Sequence Changes and Predicted Binding in a Nanobody Against Bacterial Carbon Monoxide Dehydrogenase

The surface covered by the nanobody on bacterial carbon monoxide dehydrogenase combines helical segments, a neighbouring strand and the loops between them, so that greasy, aromatic and charged side chains lie close together. Enzymes of this name oxidise carbon monoxide to carbon dioxide; the chain used here may be a single domain. Both the complexes and the verdicts on binding were computed, with each design judged from its modelled structure and interface, and nothing was measured in the laboratory.

Target sequence: MISLGLNLIVHKSIGIVWDFLNNIEAVASCVPTMAKYQLIDDDTLRCDLRLKLGLIPLESKAEVKITRREENRCLKIEGRTEAGDSLKRFGKLKRDTITHLKIAIGFQQVGPKETLIDFQLRAQAEGQLKRVYDSIIRGQREKMERQFIANLELRLGVKTFVQARKQDSDRPVCM
Starting nanobody sequence: DVQLVESGGGLVQPGGSLRLSCAASESTFSRYLMAWYRQGPGEQRELVAVIFSNGRTYYADSVKGRFTISRDNAKNMVYLLMSNLRPEDTAVYYCNRGMREPWGQGTQVTVSS

Structure prediction before any mutation:
């Protein structure tokens, strides 16, 4: 099990933040590894993910779905990814090519025009695939977080402030 | 490659209306959300409006009720109908696919009395 968390303070009211992020395409548009996507229905998206390590493109395919929506409070997304050929070769993967994803996005008003957004990702991967992910996270997490934050700031038209989490596995706002 | 060409900008008086157009060259246009951004003098680029691939829309507070985004997937076109224009709407307006680079050249909108 891999757990990643990110807390941001956004200088926008909770309704504005919710109205944007309550769309799976909006969430997808912020993901730095997103190469292309297709909306299957209002809540379901298929996509290709790509991470370039030097000259080596690591690729995955994913299908994700919004599974719970609580206005101005909680958005839950679940899905699975399958490693592409380049990632299989890079990680010497045999059997463990599937990752199950759970994403929770929590929203909490912390001021009249200030919203806490709590992003939580849990990824269940086994064996060598988990080891590859752990290595990628160790080397790439800071860069990917900066890119995700920059994308979100561009979409919302506002600077954000990272609020430190005590640990990545700390209790999320959206349960 | 995706190419986005914005057009329809110009000089308009306060209270006036203008319709911006964005032509996209890629046949997969309908798969992606489309957005309008704007950048005023000395300012950062800011989101104006989004139309998602399922037709839902999102607007910045500053333009809600005055601007309307729409799309024509058959023609690979996105539009921004701007009404009741104000001097603070003066900016270069950019169309964008999927909220990612590259950006087009933009179209200048100037609202002055």
């Amino acid at each position: 099990m891999i757990s990643l968390g990110l807390n941001l303070i956004v200088h926008k009211s909770i309704g504005i933040v919710w109205d944007f992020l309550n769309n799976i395409e909006a969430v997808a548009s912020c993901v730095p590894t997103m190469a292309k996507y297709q909306l299957i229905d209002d809540d379901t998206l298929r996509c290709d993910l790509r991470l370039k390590l030097g000259l080596i493109p690591l690729e995955s395919k994913a299908e994700v779905k919004i599974t719970r929506r609580e206005e101005n409070r909680c958005l839950k997304i679940e899905g699975r990814t399958e490693a592409g050929d380049s990632l299989k070769r890079f990680g010497k993967l045999k059997r463990d090519t599937i990752t199950h994803l759970k994403i929770a996005i929590g929203f909490q008003q912390v001021g009249p025009k200030e919203t806490l957004i709590d992003f939580q990702l849990r990824a269940q991967a086994e064996g060598q695939l988990k080891r590859v992910y752990d290595s990628i996270i160790r080397g790439q997490r800071e860069k990917m977080e900066r890119q995700f934050i920059a994308n979100l700031e561009l979409r919302l038209g506002v600077k954000t402030f990272v609020q430190a989490r005590k640990q990545d596995s700390d209790r999320p706002v959206c349960m | 490659d995706v190419q986005l060409v914005e057009s329809g900008g110009g000089l308009v008086q306060p209270g006036g209306s203008l319709r911006l157009s964005c032509a996209a060259s890629e046949s997969t246009f309908s798969r992606y959300l489309m957005a309008w951004y704007r950048q005023g003098p000395g300012e950062q680029r800011e989101l104006v409006a989004v139309i998602f691939s399922n037709g839902r829309t999102y607007y910045a507070d500053s333009v809600k009720g005055r601007f309307t985004i729409s799309r024509d997937n058959a023609k690979n076109m996105v539009y921004l109908l701007m009404s009741n224009l104000r001097p603070e709407d003066t900016a270069v307006y950019y169309c964008n696919r999927g909220m990612r680079e590259p950006w087009g050249q933009g179209t200048q909108v100037t609202v002055s009395s």

Residues were numbered sequentially along each chain, not by an antibody scheme. On the target, the covered helical residues included Ile16, Asp19, Phe20, Glu25, Ala26, Ser29, Leu154 and Arg155, the strand ran through Lys36, Tyr37, Gln38 and Leu39, and Asn23 and Asp42 lay in loops. In the starting nanobody, CDR1 lay along the strand and Glu25, while CDR2 reached Ile16, Phe20, Asn23 and Asp42. Framework residues Tyr37, Leu47 and Trp103 met Leu154 and Arg155. Each design below was compared with the working design, meaning the best predicted binder up to that point.

The first design carried Arg31 to Tyr in CDR1. Arg31 had made a side-chain hydrogen bond to the backbone of target Tyr37. The substitution outperformed the starting nanobody in silico and was carried forward. Tyr31 lost that hydrogen bond but packed against target Gln38, and the broad contact of an aromatic ring may have more than repaid the loss.

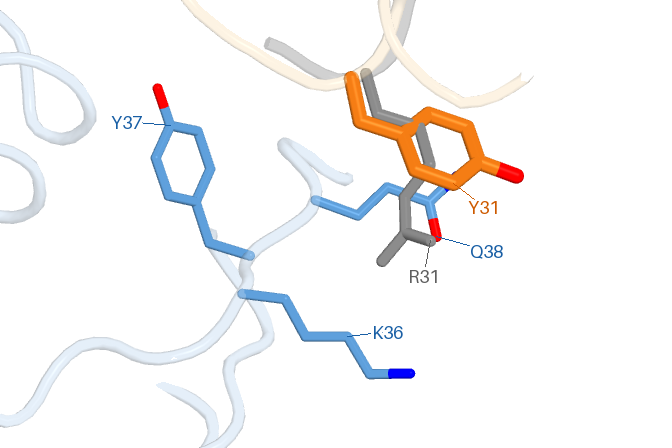
Close-up of Arg31 to Tyr, with the old side chain in gray, the new one in orange, and target residues Lys36, Tyr37 and Gln38 in blue. Each close-up shows one of several predicted models, with close polar atoms joined by dashes; the text goes by what most predictions agree on, which may be fewer bonds.

The next design combined Tyr32 to Glu in CDR1 with Asn96 to Ile in CDR3. Tyr32 had packed against target Lys36 and Tyr37, whereas Asn96 had only grazed Arg155. Predicted affinity fell sharply, and the working design was kept. Glu32 made only faint contact with target Glu25 and Tyr37, Ile96 found no lasting partner, and framework Tyr37 of the nanobody lost its hydrogen bond to target Arg155. Exchanging an aromatic ring for a negative charge near Glu25 was probably unfavourable, but the two substitutions were not separated.

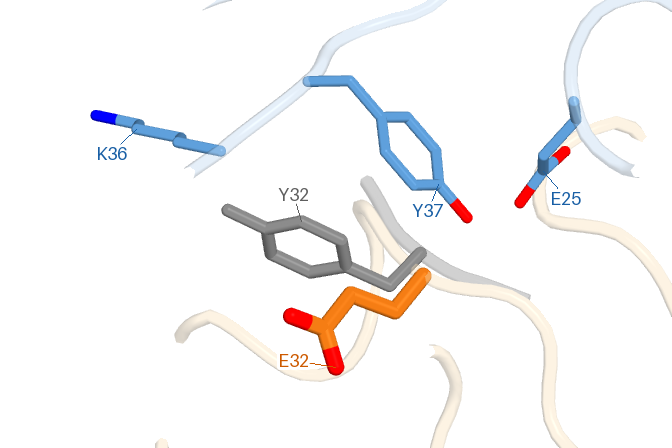
Close-up of Tyr32 to Glu, with target residues Glu25, Lys36 and Tyr37.

Tyr58 to Gly came next, in CDR2. Tyr58 had packed against target Ile16 and Phe20. The design was predicted to bind far more weakly and was set aside. The model could not place Gly58 reliably; a likely reason is that glycine has no side chain with which to cover this greasy patch.

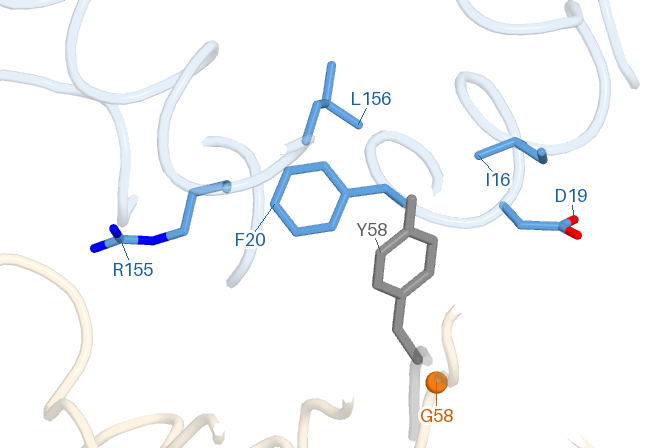
Close-up of Tyr58 to Gly, with target residues Ile16, Asp19, Phe20, Arg155 and Leu156.

Two substitutions were then made together, Leu33 to Met in CDR1 and Met99 to Ile in CDR3. Leu33 had packed against target Glu25, with its backbone hydrogen-bonded to Glu25 and Tyr37; Met99 had made only slight contact with Arg155. Predicted affinity increased, and both changes entered the working design. Met33 kept the backbone hydrogen bonds and extended its packing to Ser29 and Arg155, while Ile99 packed against target Tyr37. Added nonpolar contact may explain the gain, though the share owed to each residue is unknown.

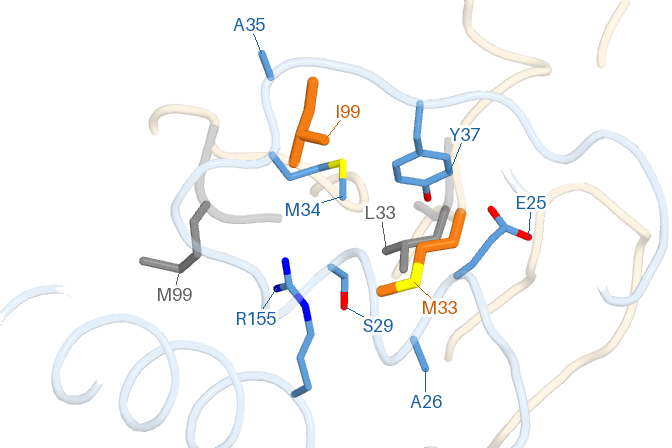
Close-up of Leu33 to Met and Met99 to Ile, with target residues Glu25, Ala26, Ser29, Met34, Ala35, Tyr37 and Arg155.

In CDR2, Arg56 to Asn was examined. Arg56 had formed a hydrogen bond with target Asn23 but also sat close to Arg69, a residue of like charge. The design scored level with the working design, which was retained. Asn56 made only light contact with Asn23. Losing the hydrogen bond may have been offset by removing the repulsion between the two arginines.

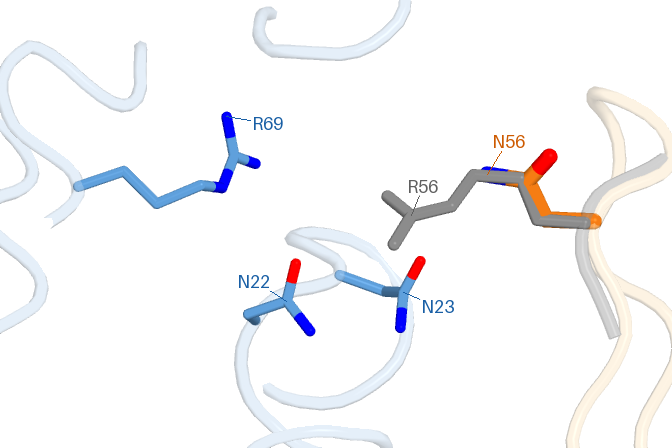
Close-up of Arg56 to Asn, with target residues Asn22, Asn23 and Arg69.

A further design paired Tyr32 to Ala in CDR1 with Phe52 to Lys in CDR2. Tyr32 had packed against target Lys36 and Tyr37, and Phe52 against Phe20, Asn23, Glu25 and Ala26. It underperformed the working design in silico by a wide margin and was not adopted. Neither new residue was placed with confidence, so no replacement contacts can be described. Two aromatic rings were removed at once, which probably cost much nonpolar contact, but the damage cannot be assigned to one position.

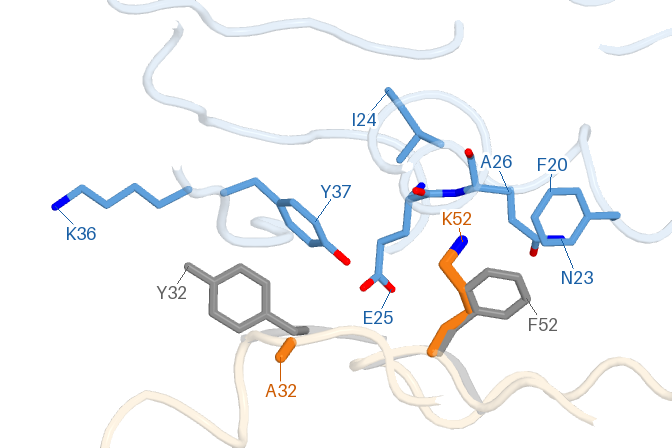
Close-up of Phe52 to Lys and Tyr32 to Ala, laid onto the earlier design's pose, with target residues Phe20, Asn23, Ile24, Glu25, Ala26, Lys36 and Tyr37.

Met33 to Asn returned to the middle of CDR1. Met33 had packed against target Glu25, Ser29 and Arg155, and its backbone had hydrogen-bonded to Glu25 and Tyr37. Predicted affinity dropped by a large amount, leaving the working design unchanged. Asn33 had no dependable position in the model. The likely problem is polarity, since asparagine is shorter than methionine and pays more to leave water.

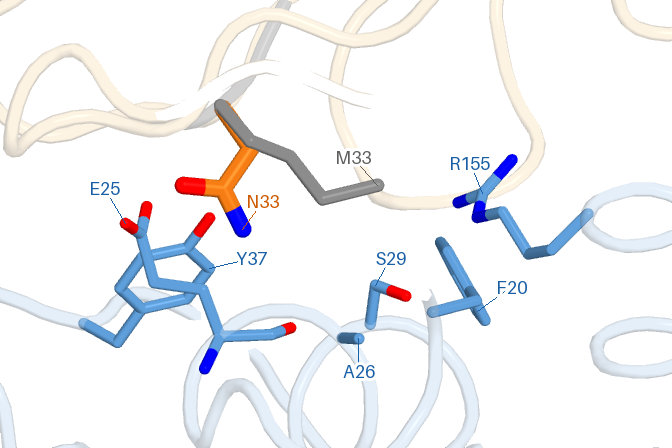
Close-up of Met33 to Asn, laid onto the earlier design's pose, with target residues Phe20, Glu25, Ala26, Ser29, Tyr37 and Arg155.

Phe52 to Tyr tested the addition of a single hydroxyl group in CDR2. Phe52 had packed against target Phe20, Asn23, Glu25 and Ala26. The design scored below the working design and was dropped. Tyr52 still met Asn23, Glu25 and Ala26 but no longer Phe20, and nearby Arg56 lost its hydrogen bond to Asn23 along with its closeness to Arg69. The extra hydroxyl may have been costly to bury on this part of the surface.

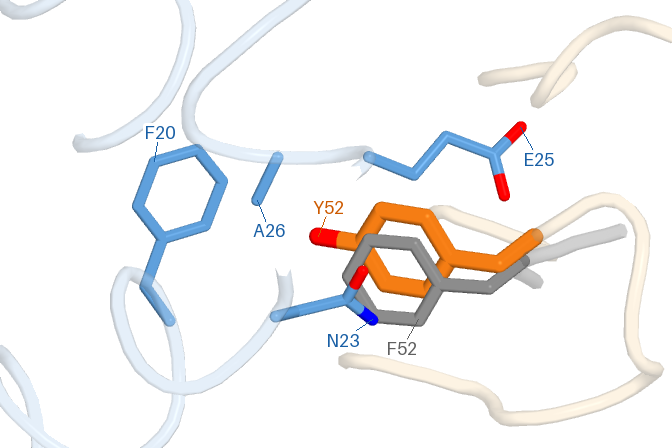
Close-up of Phe52 to Tyr, with target residues Phe20, Asn23, Glu25 and Ala26.

The following design joined Tyr32 to Ser with Phe52 to Arg. The residues replaced had the same partners as before: target Lys36 and Tyr37 for Tyr32, and Phe20, Asn23, Glu25 and Ala26 for Phe52. It was predicted to bind much more weakly, and the working design stood. Again the model gave no trustworthy placement for either new side chain. Loss of both aromatic rings is the probable cause, with the individual contributions unresolved.

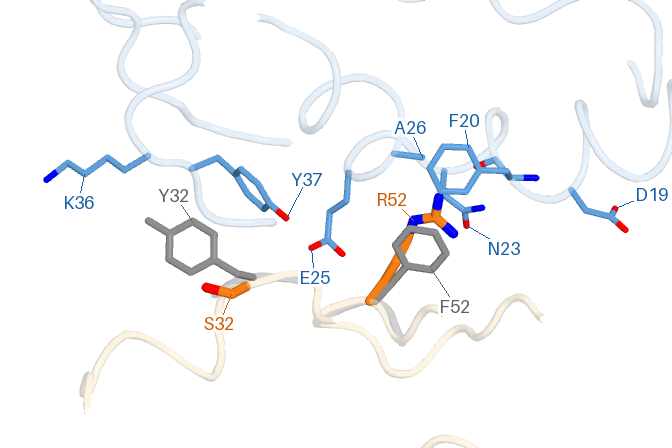
Close-up of Phe52 to Arg and Tyr32 to Ser, laid onto the earlier design's pose, with target residues Asp19, Phe20, Asn23, Glu25, Ala26, Lys36 and Tyr37.

Tyr58 to Trp revisited the far side of CDR2. Tyr58 had packed against target Asp19 and Phe20, and its side chain had hydrogen-bonded to the backbone of Ile16. Predicted affinity rose, and Trp58 joined the working design. It preserved the hydrogen bond and packed against Ile16 as well as Asp19 and Phe20. Nanobody Leu47 also gained contact with Phe20, although framework Tyr37 lost its hydrogen bond to Arg155. The larger aromatic surface of tryptophan plausibly accounts for the improvement.

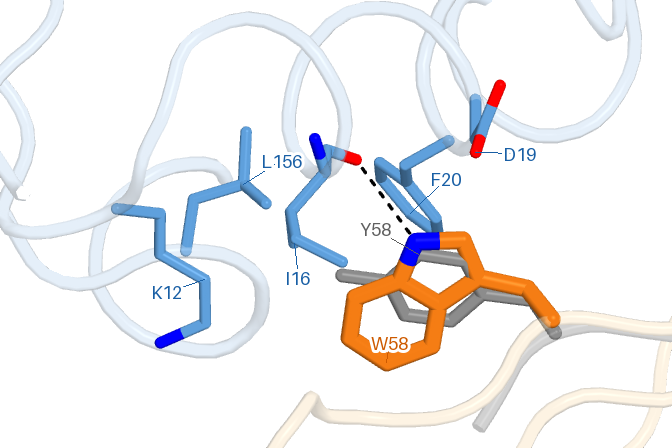
Close-up of Tyr58 to Trp, with target residues Lys12, Ile16, Asp19, Phe20 and Leu156.

Arg100 to His altered a CDR3 residue that had no lasting contact with the target. The design matched the working design in predicted affinity and was not carried forward. His100 came only marginally near target Asn151. A residue with so little to lose or gain at the interface would be expected to have little effect.

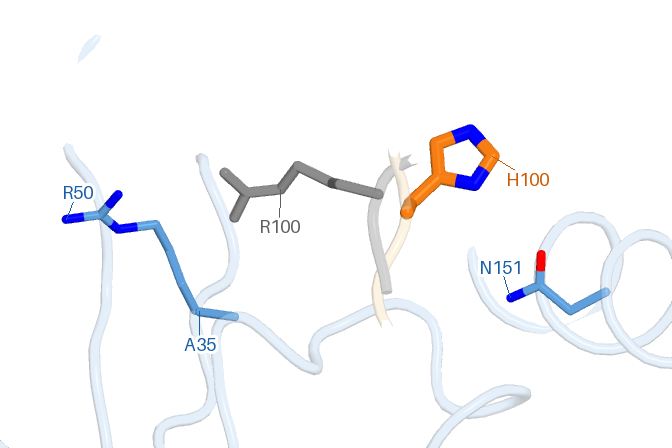
Close-up of Arg100 to His, with target residues Ala35, Arg50 and Asn151.

Val50 to Asn placed a polar side chain in CDR2, where Val50 had packed against target Phe20. Predicted affinity decreased, and valine was retained. Asn50 still touched Phe20. Around it, Met33 exchanged contact with Ser29 for contact with Ala26, and framework Tyr37 regained a hydrogen bond to Arg155. The contact changes do not explain the decline by themselves; a polar group facing an aromatic ring is one possible reason.

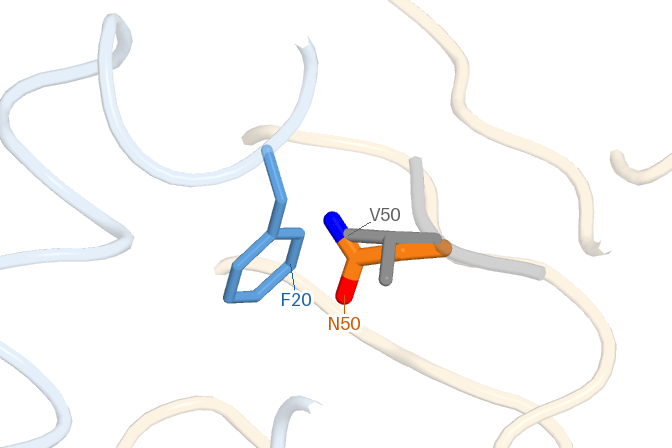
Close-up of Val50 to Asn, with target residue Phe20.

Arg56 to Asn was then repeated in the updated working design. Here Arg56 had packed against target Asp42 and formed a salt bridge with it, while still lying near the like-charged Arg69. The outcome was again essentially even, so arginine stayed. Asn56 gave up the salt bridge and hydrogen-bonded to Asn23 instead. Relief from Arg69 and the new hydrogen bond may together have balanced the lost charge pairing.

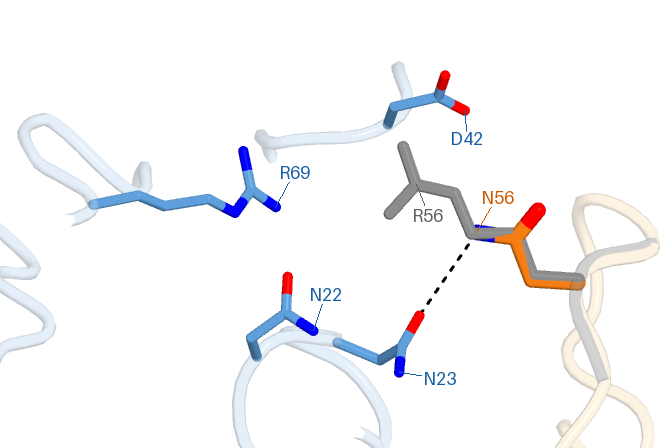
Close-up of Arg56 to Asn in the updated working design, with target residues Asn22, Asn23, Asp42 and Arg69.

Arg97 to Trp was made in CDR3, where Arg97 had only brushed target Arg155. Predicted binding was practically unchanged, and the substitution was not kept. Trp97 found no stable contact. The backbone of neighbouring Gly98 gained a hydrogen bond to Arg155, while Phe52 lost its contact with Phe20. A large aromatic residue seems to offer little where it has no target surface to cover.

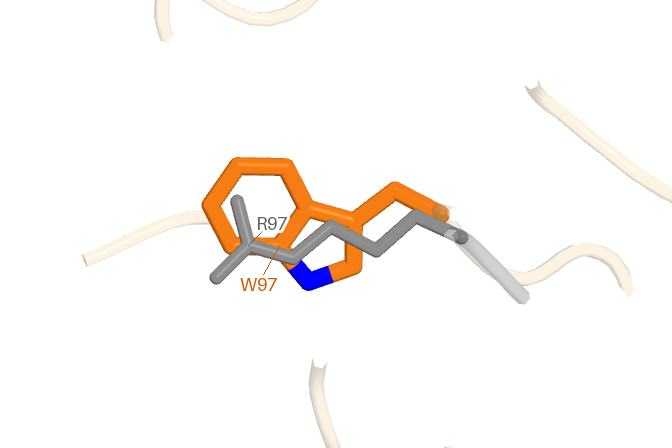
Close-up of Arg97 to Trp, where no target residue is close enough to be drawn.

Ile99 to Ala shortened a CDR3 side chain that had packed against target Tyr37. The design was predicted to bind more weakly than the working design, so isoleucine remained. Ala99 packed against Leu154 instead. Gly98 gained a backbone hydrogen bond to Arg155, but Leu47 lost its contact with Phe20. Alanine's smaller nonpolar surface is a likely reason for the decline.

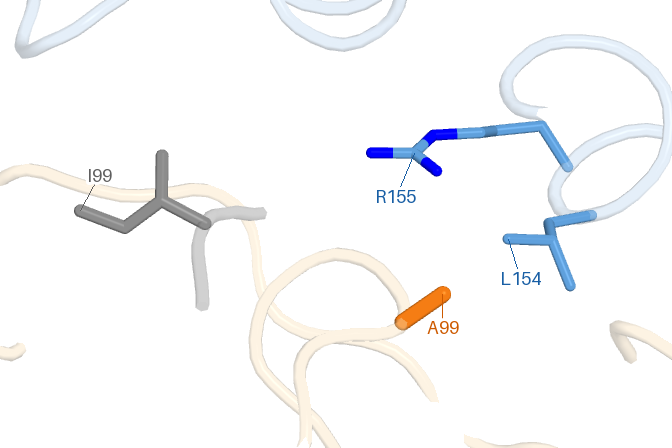
Close-up of Ile99 to Ala, with the old binder laid onto the new pose and target residues Leu154 and Arg155.

Another design coupled Tyr31 to Asp in CDR1 with Trp58 to Tyr in CDR2. Tyr31 had packed against target Gln38; Trp58 had packed against Ile16, Asp19 and Phe20 and hydrogen-bonded to the backbone of Ile16. The pair scored below the working design and was rejected. Asp31 still reached Gln38, but Tyr58 kept only Asp19 and Phe20. Met33 and framework Tyr37 gained contacts with Arg155, while Leu47 lost Phe20. Reduced aromatic coverage at position 58 probably contributed, though a part played by Asp31 cannot be excluded.

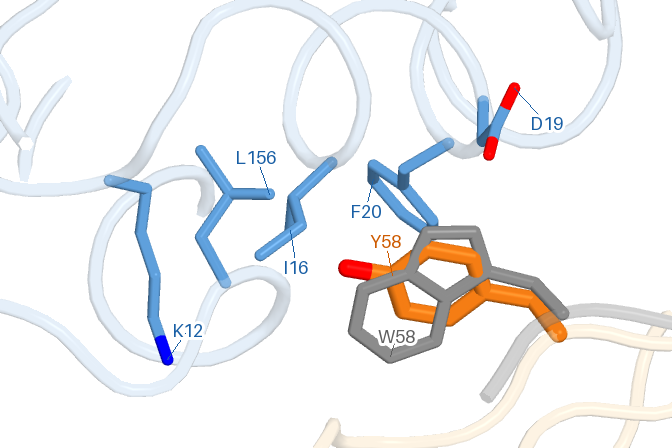
Close-up of Trp58 to Tyr, with target residues Lys12, Ile16, Asp19, Phe20 and Leu156.

Tyr31 to His and Arg97 to Lys were introduced together, in CDR1 and CDR3. Tyr31 had packed against target Gln38, and Arg97 had made slight contact with Arg155. No meaningful change in predicted affinity followed, and the working design was left as it was. His31 still packed against Gln38, Lys97 still only skimmed Arg155, and Ile99 gained contact with Met34. Both replacements resemble the originals, one keeping an aromatic ring and the other a positive charge, which may be why so little changed.

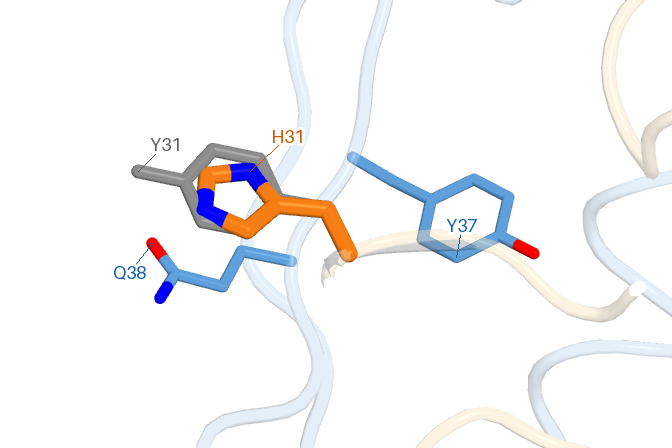
Close-up of Tyr31 to His, with target residues Tyr37 and Gln38.

Trp58 to Ile replaced the aromatic residue in CDR2 with a branched aliphatic one. Trp58 had packed against target Ile16, Asp19 and Phe20, with a side-chain hydrogen bond to the backbone of Ile16. Predicted affinity fell, and tryptophan was kept. Ile58 packed only against Phe20. Met33 gained contacts with Phe20 and Arg155, and framework Tyr37 regained its hydrogen bond to Arg155, but Leu47 lost Phe20. Isoleucine is nonpolar, yet it is smaller than tryptophan and its side chain cannot hydrogen-bond.

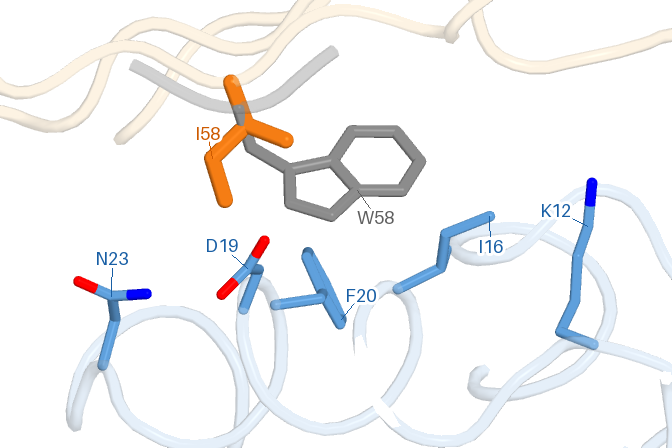
Close-up of Trp58 to Ile, with target residues Lys12, Ile16, Asp19, Phe20 and Asn23.

The best design overall was therefore the working design carrying Arg31 to Tyr, Leu33 to Met, Tyr58 to Trp and Met99 to Ile. It was predicted to bind far more tightly than the starting nanobody, and its modelled interface was confident.

Best nanobody sequence: DVQLVESGGGLVQPGGSLRLSCAASESTFSYYMMAWYRQGPGEQRELVAVIFSNGRTWYADSVKGRFTISRDNAKNMVYLLMSNLRPEDTAVYYCNRGIREPWGQGTQVTVSS

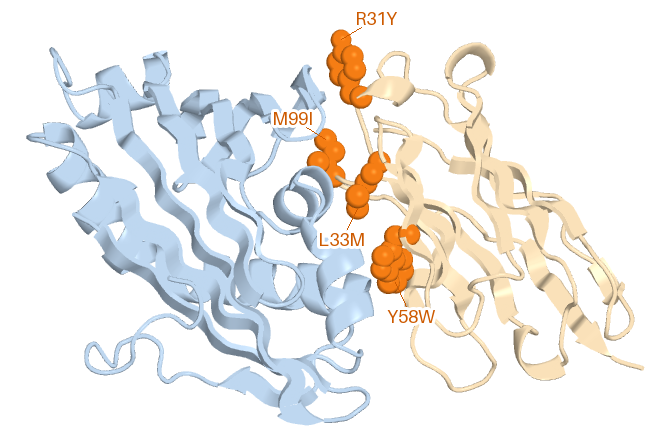
The whole complex, with the target in pale blue, the nanobody in pale orange, and the side chains that differ from the start shown as orange spheres.

Taken together, the predictions favor a binder that covers this target with well-placed aromatic and nonpolar side chains. Position 58 gave the clearest lesson: tryptophan, able to pack against Ile16, Asp19 and Phe20 while hydrogen-bonding to the Ile16 backbone, was preferred to tyrosine and isoleucine, and glycine fared very poorly in the earlier background. Position 52 favored phenylalanine over tyrosine. Lysine and arginine there are best avoided on present evidence, but both were tested only alongside changes at position 32. Tyrosine at 32 appears valuable against Lys36 and Tyr37 of the target, with the same caution, because it was never replaced alone.

Position 33 suits a nonpolar side chain, and methionine is a sound choice, whereas asparagine was strongly disfavored. Position 99 favors isoleucine over alanine; the advantage of methionine at 33 and isoleucine at 99 over the starting residues was seen only for the pair. Valine at 50 was preferred to asparagine beside Phe20. At position 31, tyrosine was better than arginine, histidine looked tolerable in combination, and the effect of aspartate remains unclear. Position 56 accepted either arginine or asparagine, so its salt bridge with Asp42 does not appear essential. Positions 97 and 100, with little target contact, offered little leverage. For this surface, the predictions advise keeping the aromatic and nonpolar core of the interface intact, and avoiding polar or shortened side chains at positions 33, 50, 58 and 99.